A binder for this site on rice deoxyuridine 5'-triphosphate nucleotidohydrolase faced a mixed surface. Leucine, methionine and proline lay among charged side chains and the polar backbone of strands and loops. The chemical problem was to cover nonpolar surface without stripping water from polar groups that would then have no partner.

Target sequence: MATATNGNASAAAAAADSAVQEPPHKIAKVAPLLKVKKLSENAVLPSRGSALAAGYDLSSAAEVVVPARGKAMVPTDLSIAIPEGTYARVAPRSGLALKHSIDVGAGVIDADYRGPVGVILFNHSDTDFAVKPGDRIAQMIIEVIVTPEVAEVEDLDATVRGEGGFGSTGV

Starting nanobody sequence: QVQLVETGGGLVQPGGSLRLSCTASGFTLSLFSNTWYRQAPGKQRELVAVILYPSGKTNYTDSVRGRFTISRDNTKNMVYLQMNSLKPEDTAVYYCNVEMLRSWGQGTQVTVSS

A model of the two together, with the target as the first chain:
Amino acid sequence: MATATNGNASAAAAAADSAVQEPPHKIAKVAPLLKVKKLSENAVLPSRGSALAAGYDLSSAAEVVVPARGKAMVPTDLSIAIPEGTYARVAPRSGLALKHSIDVGAGVIDADYRGPVGVILFNHSDTDFAVKPGDRIAQMIIEVIVTPEVAEVEDLDATVRGEGGFGSTGV
Amino acid sequence: QVQLVETGGGLVQPGGSLRLSCTASGFTLSLFSNTWYRQAPGKQRELVAVILYPSGKTNYTDSVRGRFTISRDNTKNMVYLQMNSLKPEDTAVYYCNVEMLRSWGQGTQVTVSS
């Protein structure tokens, strides 16, 4: 029976789907939660702009100026707990990047981090960028990851590329 | 190069007090929110206290509110945790951290026992 789905992951629906056993009815599952604690009254909970948005808006808890050609820490005054097997990535908002040359530094939040979440903004323009409390200054994306053990090897397996494709021969 | 070192832990009787210190090198503490965490054996590390950047406002986990005080000395680039009215459930390794650091120091052991 070809029920093996490789990859686990949500892509399981793509792999073996197939086949084929349907559960008798959906088993109710507790969905993972993005747990959030506000550390001050100025904190704004993360939200997504639509049901299919990848990122949760992060808002400043403070008034901050990001100097021209410089950087600043922008606090959110949030602490978060993200699901096991994920990490949070802080990413730029495309409008700020395009219109104001605002970039995000660092931005990896480990699943066991409970401290306040901050956003490092770099300003690649010649004009100071003002941030007011409540301004959306970045987005946060919760990404599934694997963290395999590191194994040192002397050589790596060779790979083969066929003429019919540009992708790998395997995953 | 960037380092936080915790000191001041020890053995203390219930009801006693300790003052923990955290010395930062390689960066300026006052440009970040500063935090104290603790981890008891077999438990997850939990946030204890924070000084928020840039407001300077403080916040605490409920179990220590009113007993612990976080403070900072900017001239010494140090953050402190004054712990009063200590209880056995405060027994843990205490760590300081700033947002953005992804590594932990060795911490300082606090043991509250008769």

All structures and binding outcomes described here were computed, not measured. Each candidate was compared with the reference, the best design up to that point. Residues are numbered sequentially along each chain, not by an antibody scheme.

## Candidate 1: position 31

Changing the binder's leucine 31 to tryptophan, in CDR1, was predicted to hurt binding. Neither version could be placed reliably on the target, so no contacts explained the cost of the larger ring. The starting design remained the reference.

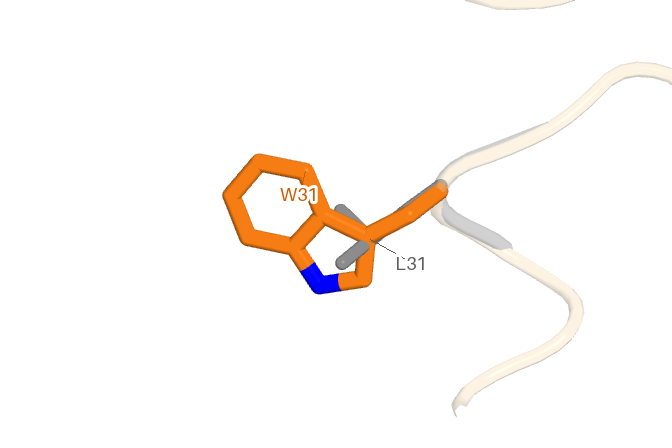
Leucine 31 (gray) to tryptophan (orange), with the old binder overlaid on the new pose; target residues, otherwise blue, are too distant to appear. Dashes in these pictures mark polar contacts in a single prediction; the discussion ignores those that don't recur across predictions.

## Candidate 2: position 50

There was reason to expect that editing valine 50 to serine, in CDR2, weakened binding. A small hydroxyl replaced a branched nonpolar group, but both poses were too uncertain to reveal a cause. The edit was dropped.

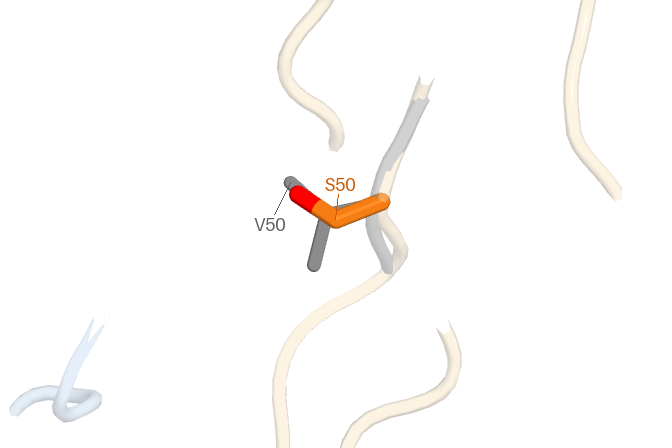
Valine 50 to serine, with the old binder overlaid on the new pose and no target residue nearby.

## Candidate 3: position 33

On this prediction, changing serine 33 to glutamate, in CDR1, would make binding weaker. The added negative charge left the binder's placement unresolved, and the reference stood.

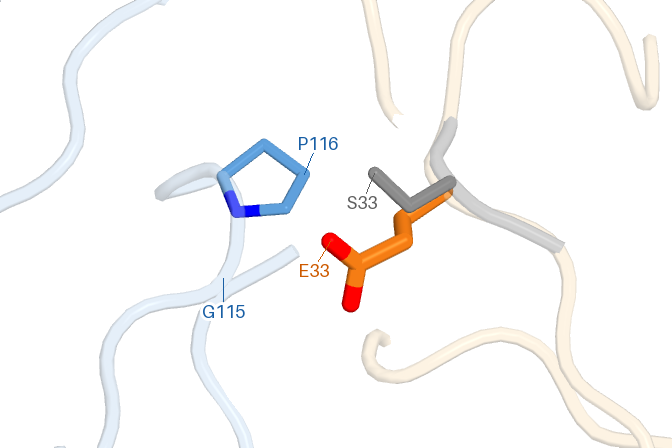
Serine 33 to glutamate beside target Gly115 and Pro116, with the old binder overlaid on the new pose.

## Candidate 4: position 102

The arginine 102 to asparagine edit, in CDR3, greatly helped predicted binding. A credible pose emerged, although Asn102 itself made no consistent contact with the target. Removing a long, positive side chain may have lifted an obstacle to docking, but the contacts did not establish this. This candidate became the reference.

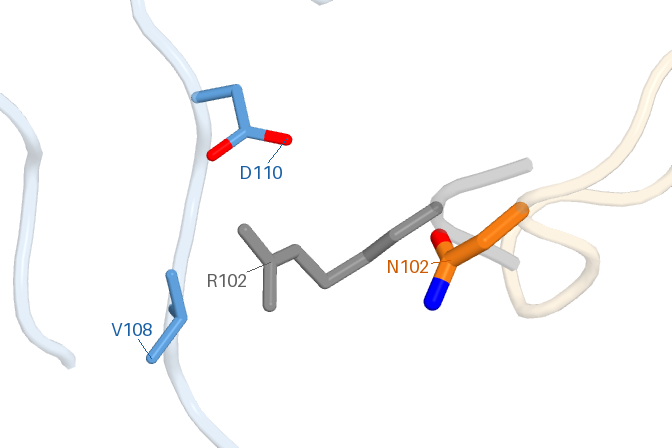
Arginine 102 to asparagine, with target Val108 and Asp110.

## Candidate 5: position 99

There was reason to expect stronger binding from changing glutamate 99 to methionine, in CDR3. Glutamate had rested against target Met73 and Pro116 and hydrogen-bonded to the backbone of Gly118. Methionine gave up that bond and packed against all three. A flexible, uncharged chain probably suited this nonpolar patch better than a carboxylate, which is costly to remove from water. The edit was carried forward.

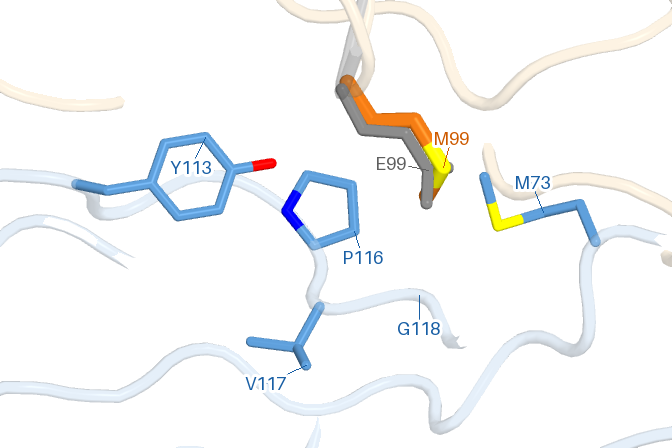
Glutamate 99 to methionine, with target Met73, Tyr113, Pro116, Val117 and Gly118.

## Candidate 6: position 52

As modelled, changing leucine 52 to threonine, in CDR2, would make binding much weaker. Leucine had lain against target Leu39 and Asp77, whereas the shorter threonine reached only Asp77. The pose shifted: binder Lys57 met target Ser40, binder Asn59 hydrogen-bonded to the backbone of target Lys38, and binder Met100 traded target Met73 for Ile109. These contacts apparently could not replace the pairing of the two leucines, and Leu52 stayed.

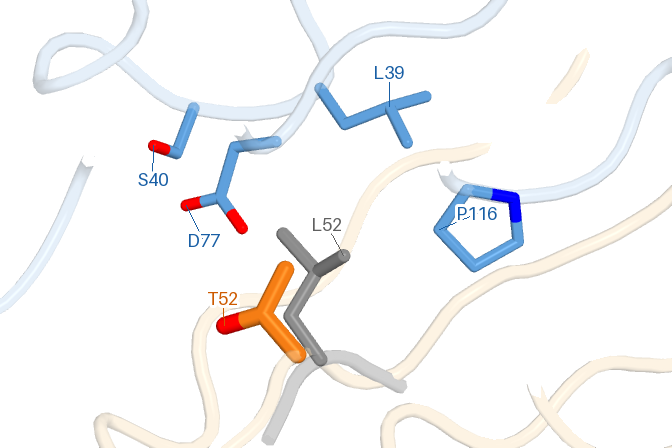
Leucine 52 to threonine, with target Leu39, Ser40, Asp77 and Pro116.

## Candidate 7: position 59

The asparagine 59 to tryptophan edit, in CDR2, was roughly neutral for predicted binding. Asparagine had touched target Leu39 and hydrogen-bonded to its backbone and to target Lys37. Tryptophan simply packed against both residues.

As the pose moved, binder Met100 gained contact with target Gly118 and a backbone hydrogen bond to Tyr113. Binder Val50 left target Leu39, and the backbone of binder Tyr60 lost its bond to target Lys37, but that lysine also escaped the like charge of binder Arg65. Gains and losses seemed to cancel, and the edit was not kept.

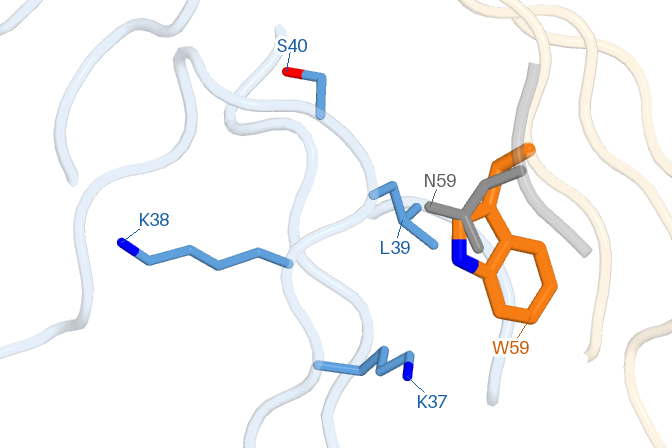
Asparagine 59 to tryptophan, with target Lys37, Lys38, Leu39 and Ser40.

## Candidate 8: position 53

Changing tyrosine 53 to leucine, in CDR2, was expected to weaken binding. Tyrosine had only grazed target Met73, Pro75 and Asp77, and leucine brushed just the latter two. The ring's reach or flat shape may have mattered, though such light contacts were thin evidence. Tyrosine was retained.

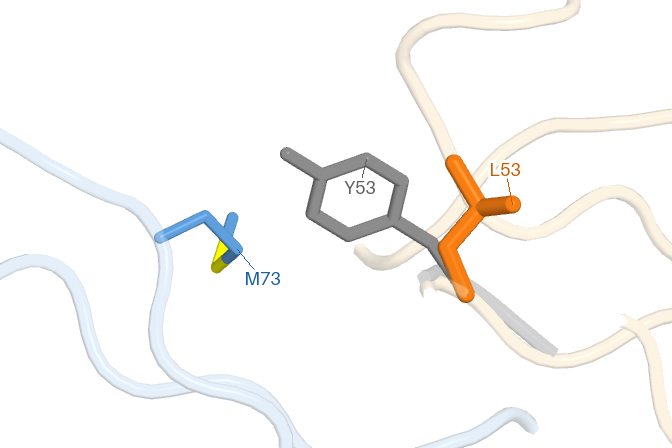
Tyrosine 53 to leucine, with target Met73.

## Candidate 9: position 52

On this prediction, editing leucine 52 to asparagine would make binding far weaker. Where leucine had sat against target Leu39 and Asp77, asparagine left the binder without a dependable pose. Since the two side chains are similar in size, lost nonpolar character was a plausible cause. The reference was unchanged.

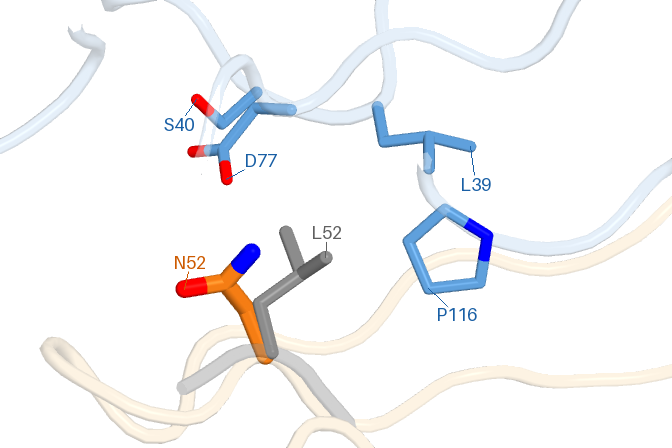
Leucine 52 to asparagine, overlaid on the earlier pose, with target Leu39, Ser40, Asp77 and Pro116.

## Candidate 10: position 29

The leucine 29 to phenylalanine edit, in CDR1, helped predicted binding. Neither residue touched the target persistently, so contacts did not explain the gain. The ring might have supported the loop from within the binder. This candidate became the reference, with Met99 and Asn102 still in place.

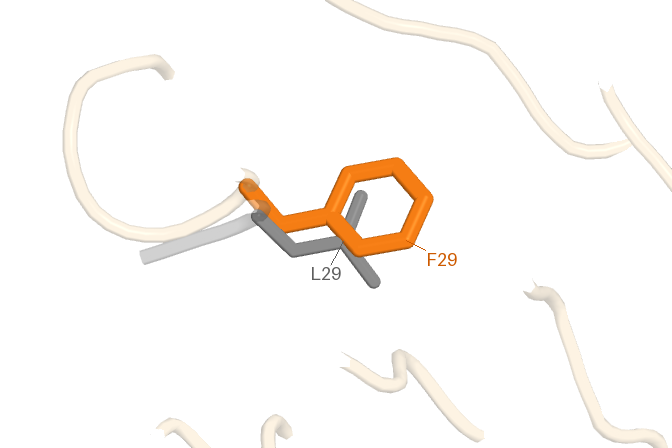
Leucine 29 to phenylalanine, with no target residue close enough to show.

## Candidate 11: position 53

There was reason to expect neither stronger nor weaker binding from changing tyrosine 53 to phenylalanine. Glancing contacts with target Met73, Pro75 and Asp77 gave way to firmer packing against Pro75. Taken with the leucine result, this suggested that the ring mattered more than its hydroxyl. The reference kept tyrosine.

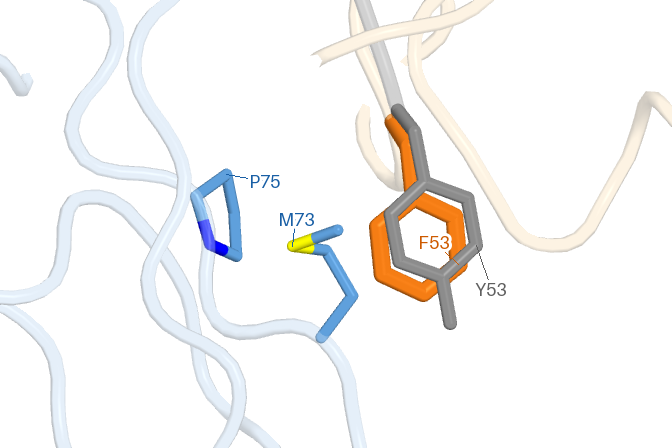
Tyrosine 53 to phenylalanine, with target Met73 and Pro75.

## Candidate 12: position 29

As computed, changing phenylalanine 29 to valine would make binding weaker. Valine, like phenylalanine, had no lasting contact with the target. Both aliphatic residues had now trailed the ring, consistent with an indirect role for bulk or aromatic shape. Phe29 stayed.

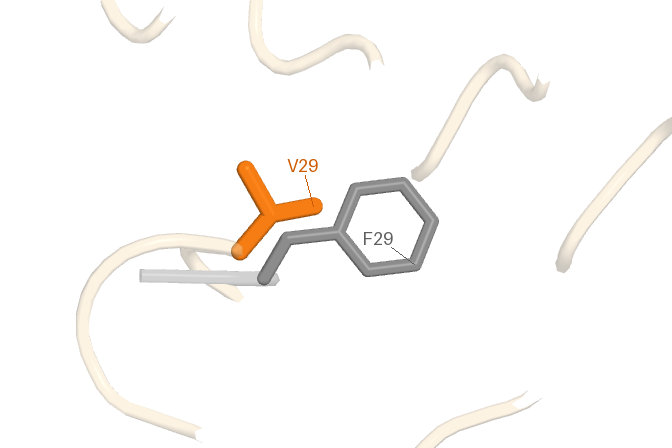
Phenylalanine 29 to valine, with no target residue near enough to draw.

## Candidate 13: position 52

The leucine 52 to methionine edit hurt predicted binding. Methionine preserved the contacts with target Leu39 and Asp77 and added Ser40, so touching more residues was not enough. Its nonpolar chain probably limited the damage relative to threonine and asparagine, while fitting less snugly than branched leucine. The edit was set aside.

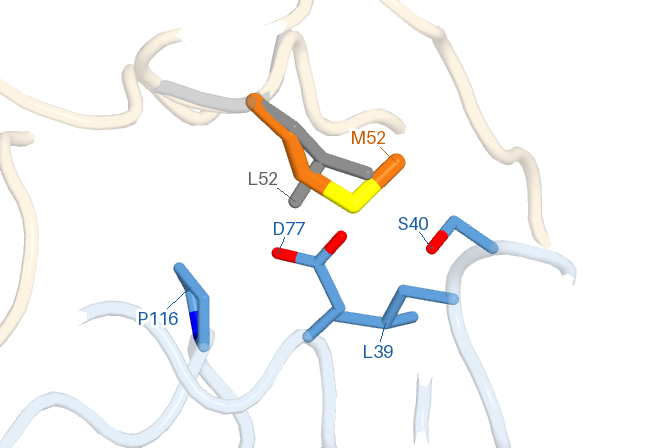
Leucine 52 to methionine, with target Leu39, Ser40, Asp77 and Pro116.

## Candidate 14: position 100

Changing methionine 100 to phenylalanine, in CDR3, was expected to leave binding about the same. In the current reference, the backbone of Met100 hydrogen-bonded to target Tyr113. Phenylalanine instead lay against target Met73, Gly118 and Ile120, while binder Tyr53 settled against Met73. Added packing may have just offset the lost bond, and Met100 was retained.

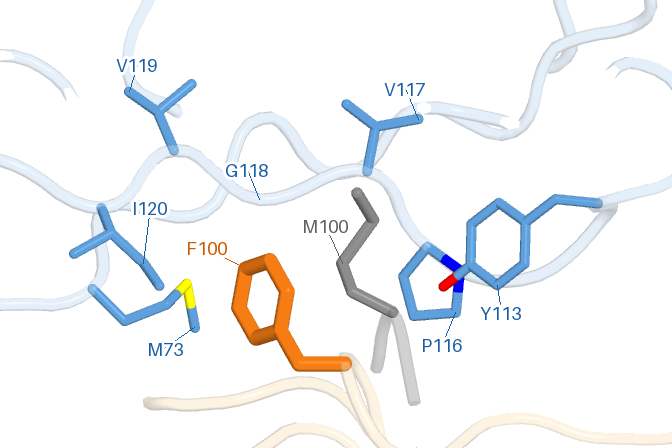
Methionine 100 to phenylalanine, with target residues including Met73, Tyr113, Gly118 and Ile120.

## Candidate 15: position 101

On this prediction, editing leucine 101 to threonine, in CDR3, would make binding essentially no different. Neither side chain engaged the target steadily. Binder Met99 lost its contact with target Gly118 at no evident cost, and the reference stood.

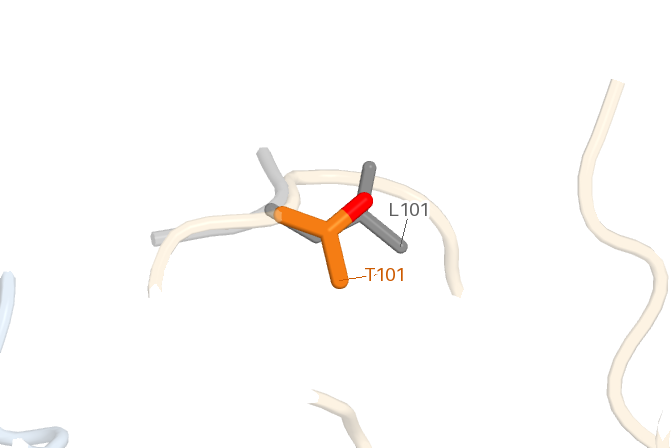
Leucine 101 to threonine, with no target residue within drawing range.

## Candidate 16: position 52

The leucine 52 to lysine edit severely hurt predicted binding. Leucine's packing against target Leu39 and Asp77 gave way to an uncertain pose. Although Asp77 offered an opposite charge, burying lysine beside Leu39 probably cost more than a salt bridge could repay. The edit was discarded.

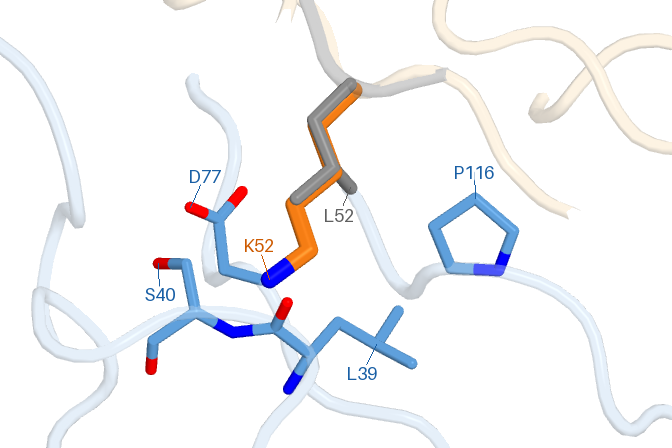
Leucine 52 to lysine, overlaid on the earlier pose, with target Leu39, Ser40, Asp77 and Pro116.

## The resulting design

Candidate 10 was the best overall, combining arginine 102 to asparagine, glutamate 99 to methionine and leucine 29 to phenylalanine. It was predicted to bind far better than the starting design, through a confidently modelled interface.

Final sequence: QVQLVETGGGLVQPGGSLRLSCTASGFTFSLFSNTWYRQAPGKQRELVAVILYPSGKTNYTDSVRGRFTISRDNTKNMVYLQMNSLKPEDTAVYYCNVMMLNSWGQGTQVTVSS

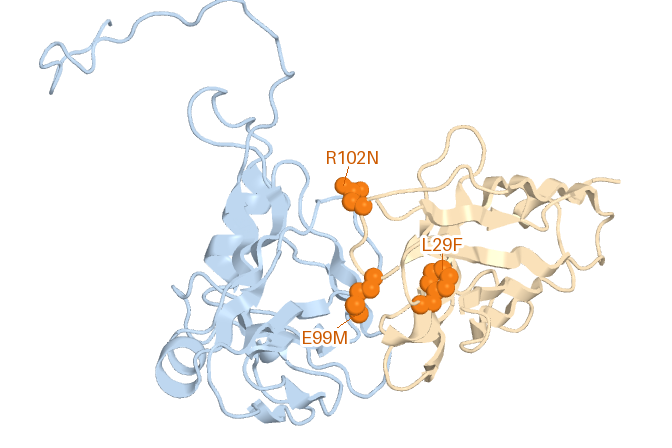
The final complex, with the target pale blue, the binder pale orange and the side chains that differ from the start as orange spheres.

## What the target asked of a binder

The predictions favored nonpolar cover for two target patches. Binder Val50 and Leu52 covered target Leu39, while binder Met99 spanned target Met73, Pro75, Pro116 and Gly118. Binder Phe32 also met Met73, and binder Ser33, Thr35 and Val50 met Pro116.

Polar contacts accompanied this packing, though most went untested. Binder Asn59 hydrogen-bonded to target Lys37 and the Leu39 backbone, binder Tyr37 to the target Gly115 backbone, and the binder's Met100 backbone to target Tyr113. Binder Lys57 formed a salt bridge with target Glu41.

Among the binder side chains tried, the predictions favored leucine at 52, methionine at 99 and an aromatic ring at 53, along with phenylalanine at 29 and asparagine at 102, both apparently acting indirectly. Positions 59, 100 and 101 each tolerated an alternative without gain. The predictions argued against glutamate at 99 and, with less structural support, against tryptophan at 31, glutamate at 33 and serine at 50. Above all, they disfavored arginine at 102 and a polar or charged side chain at 52.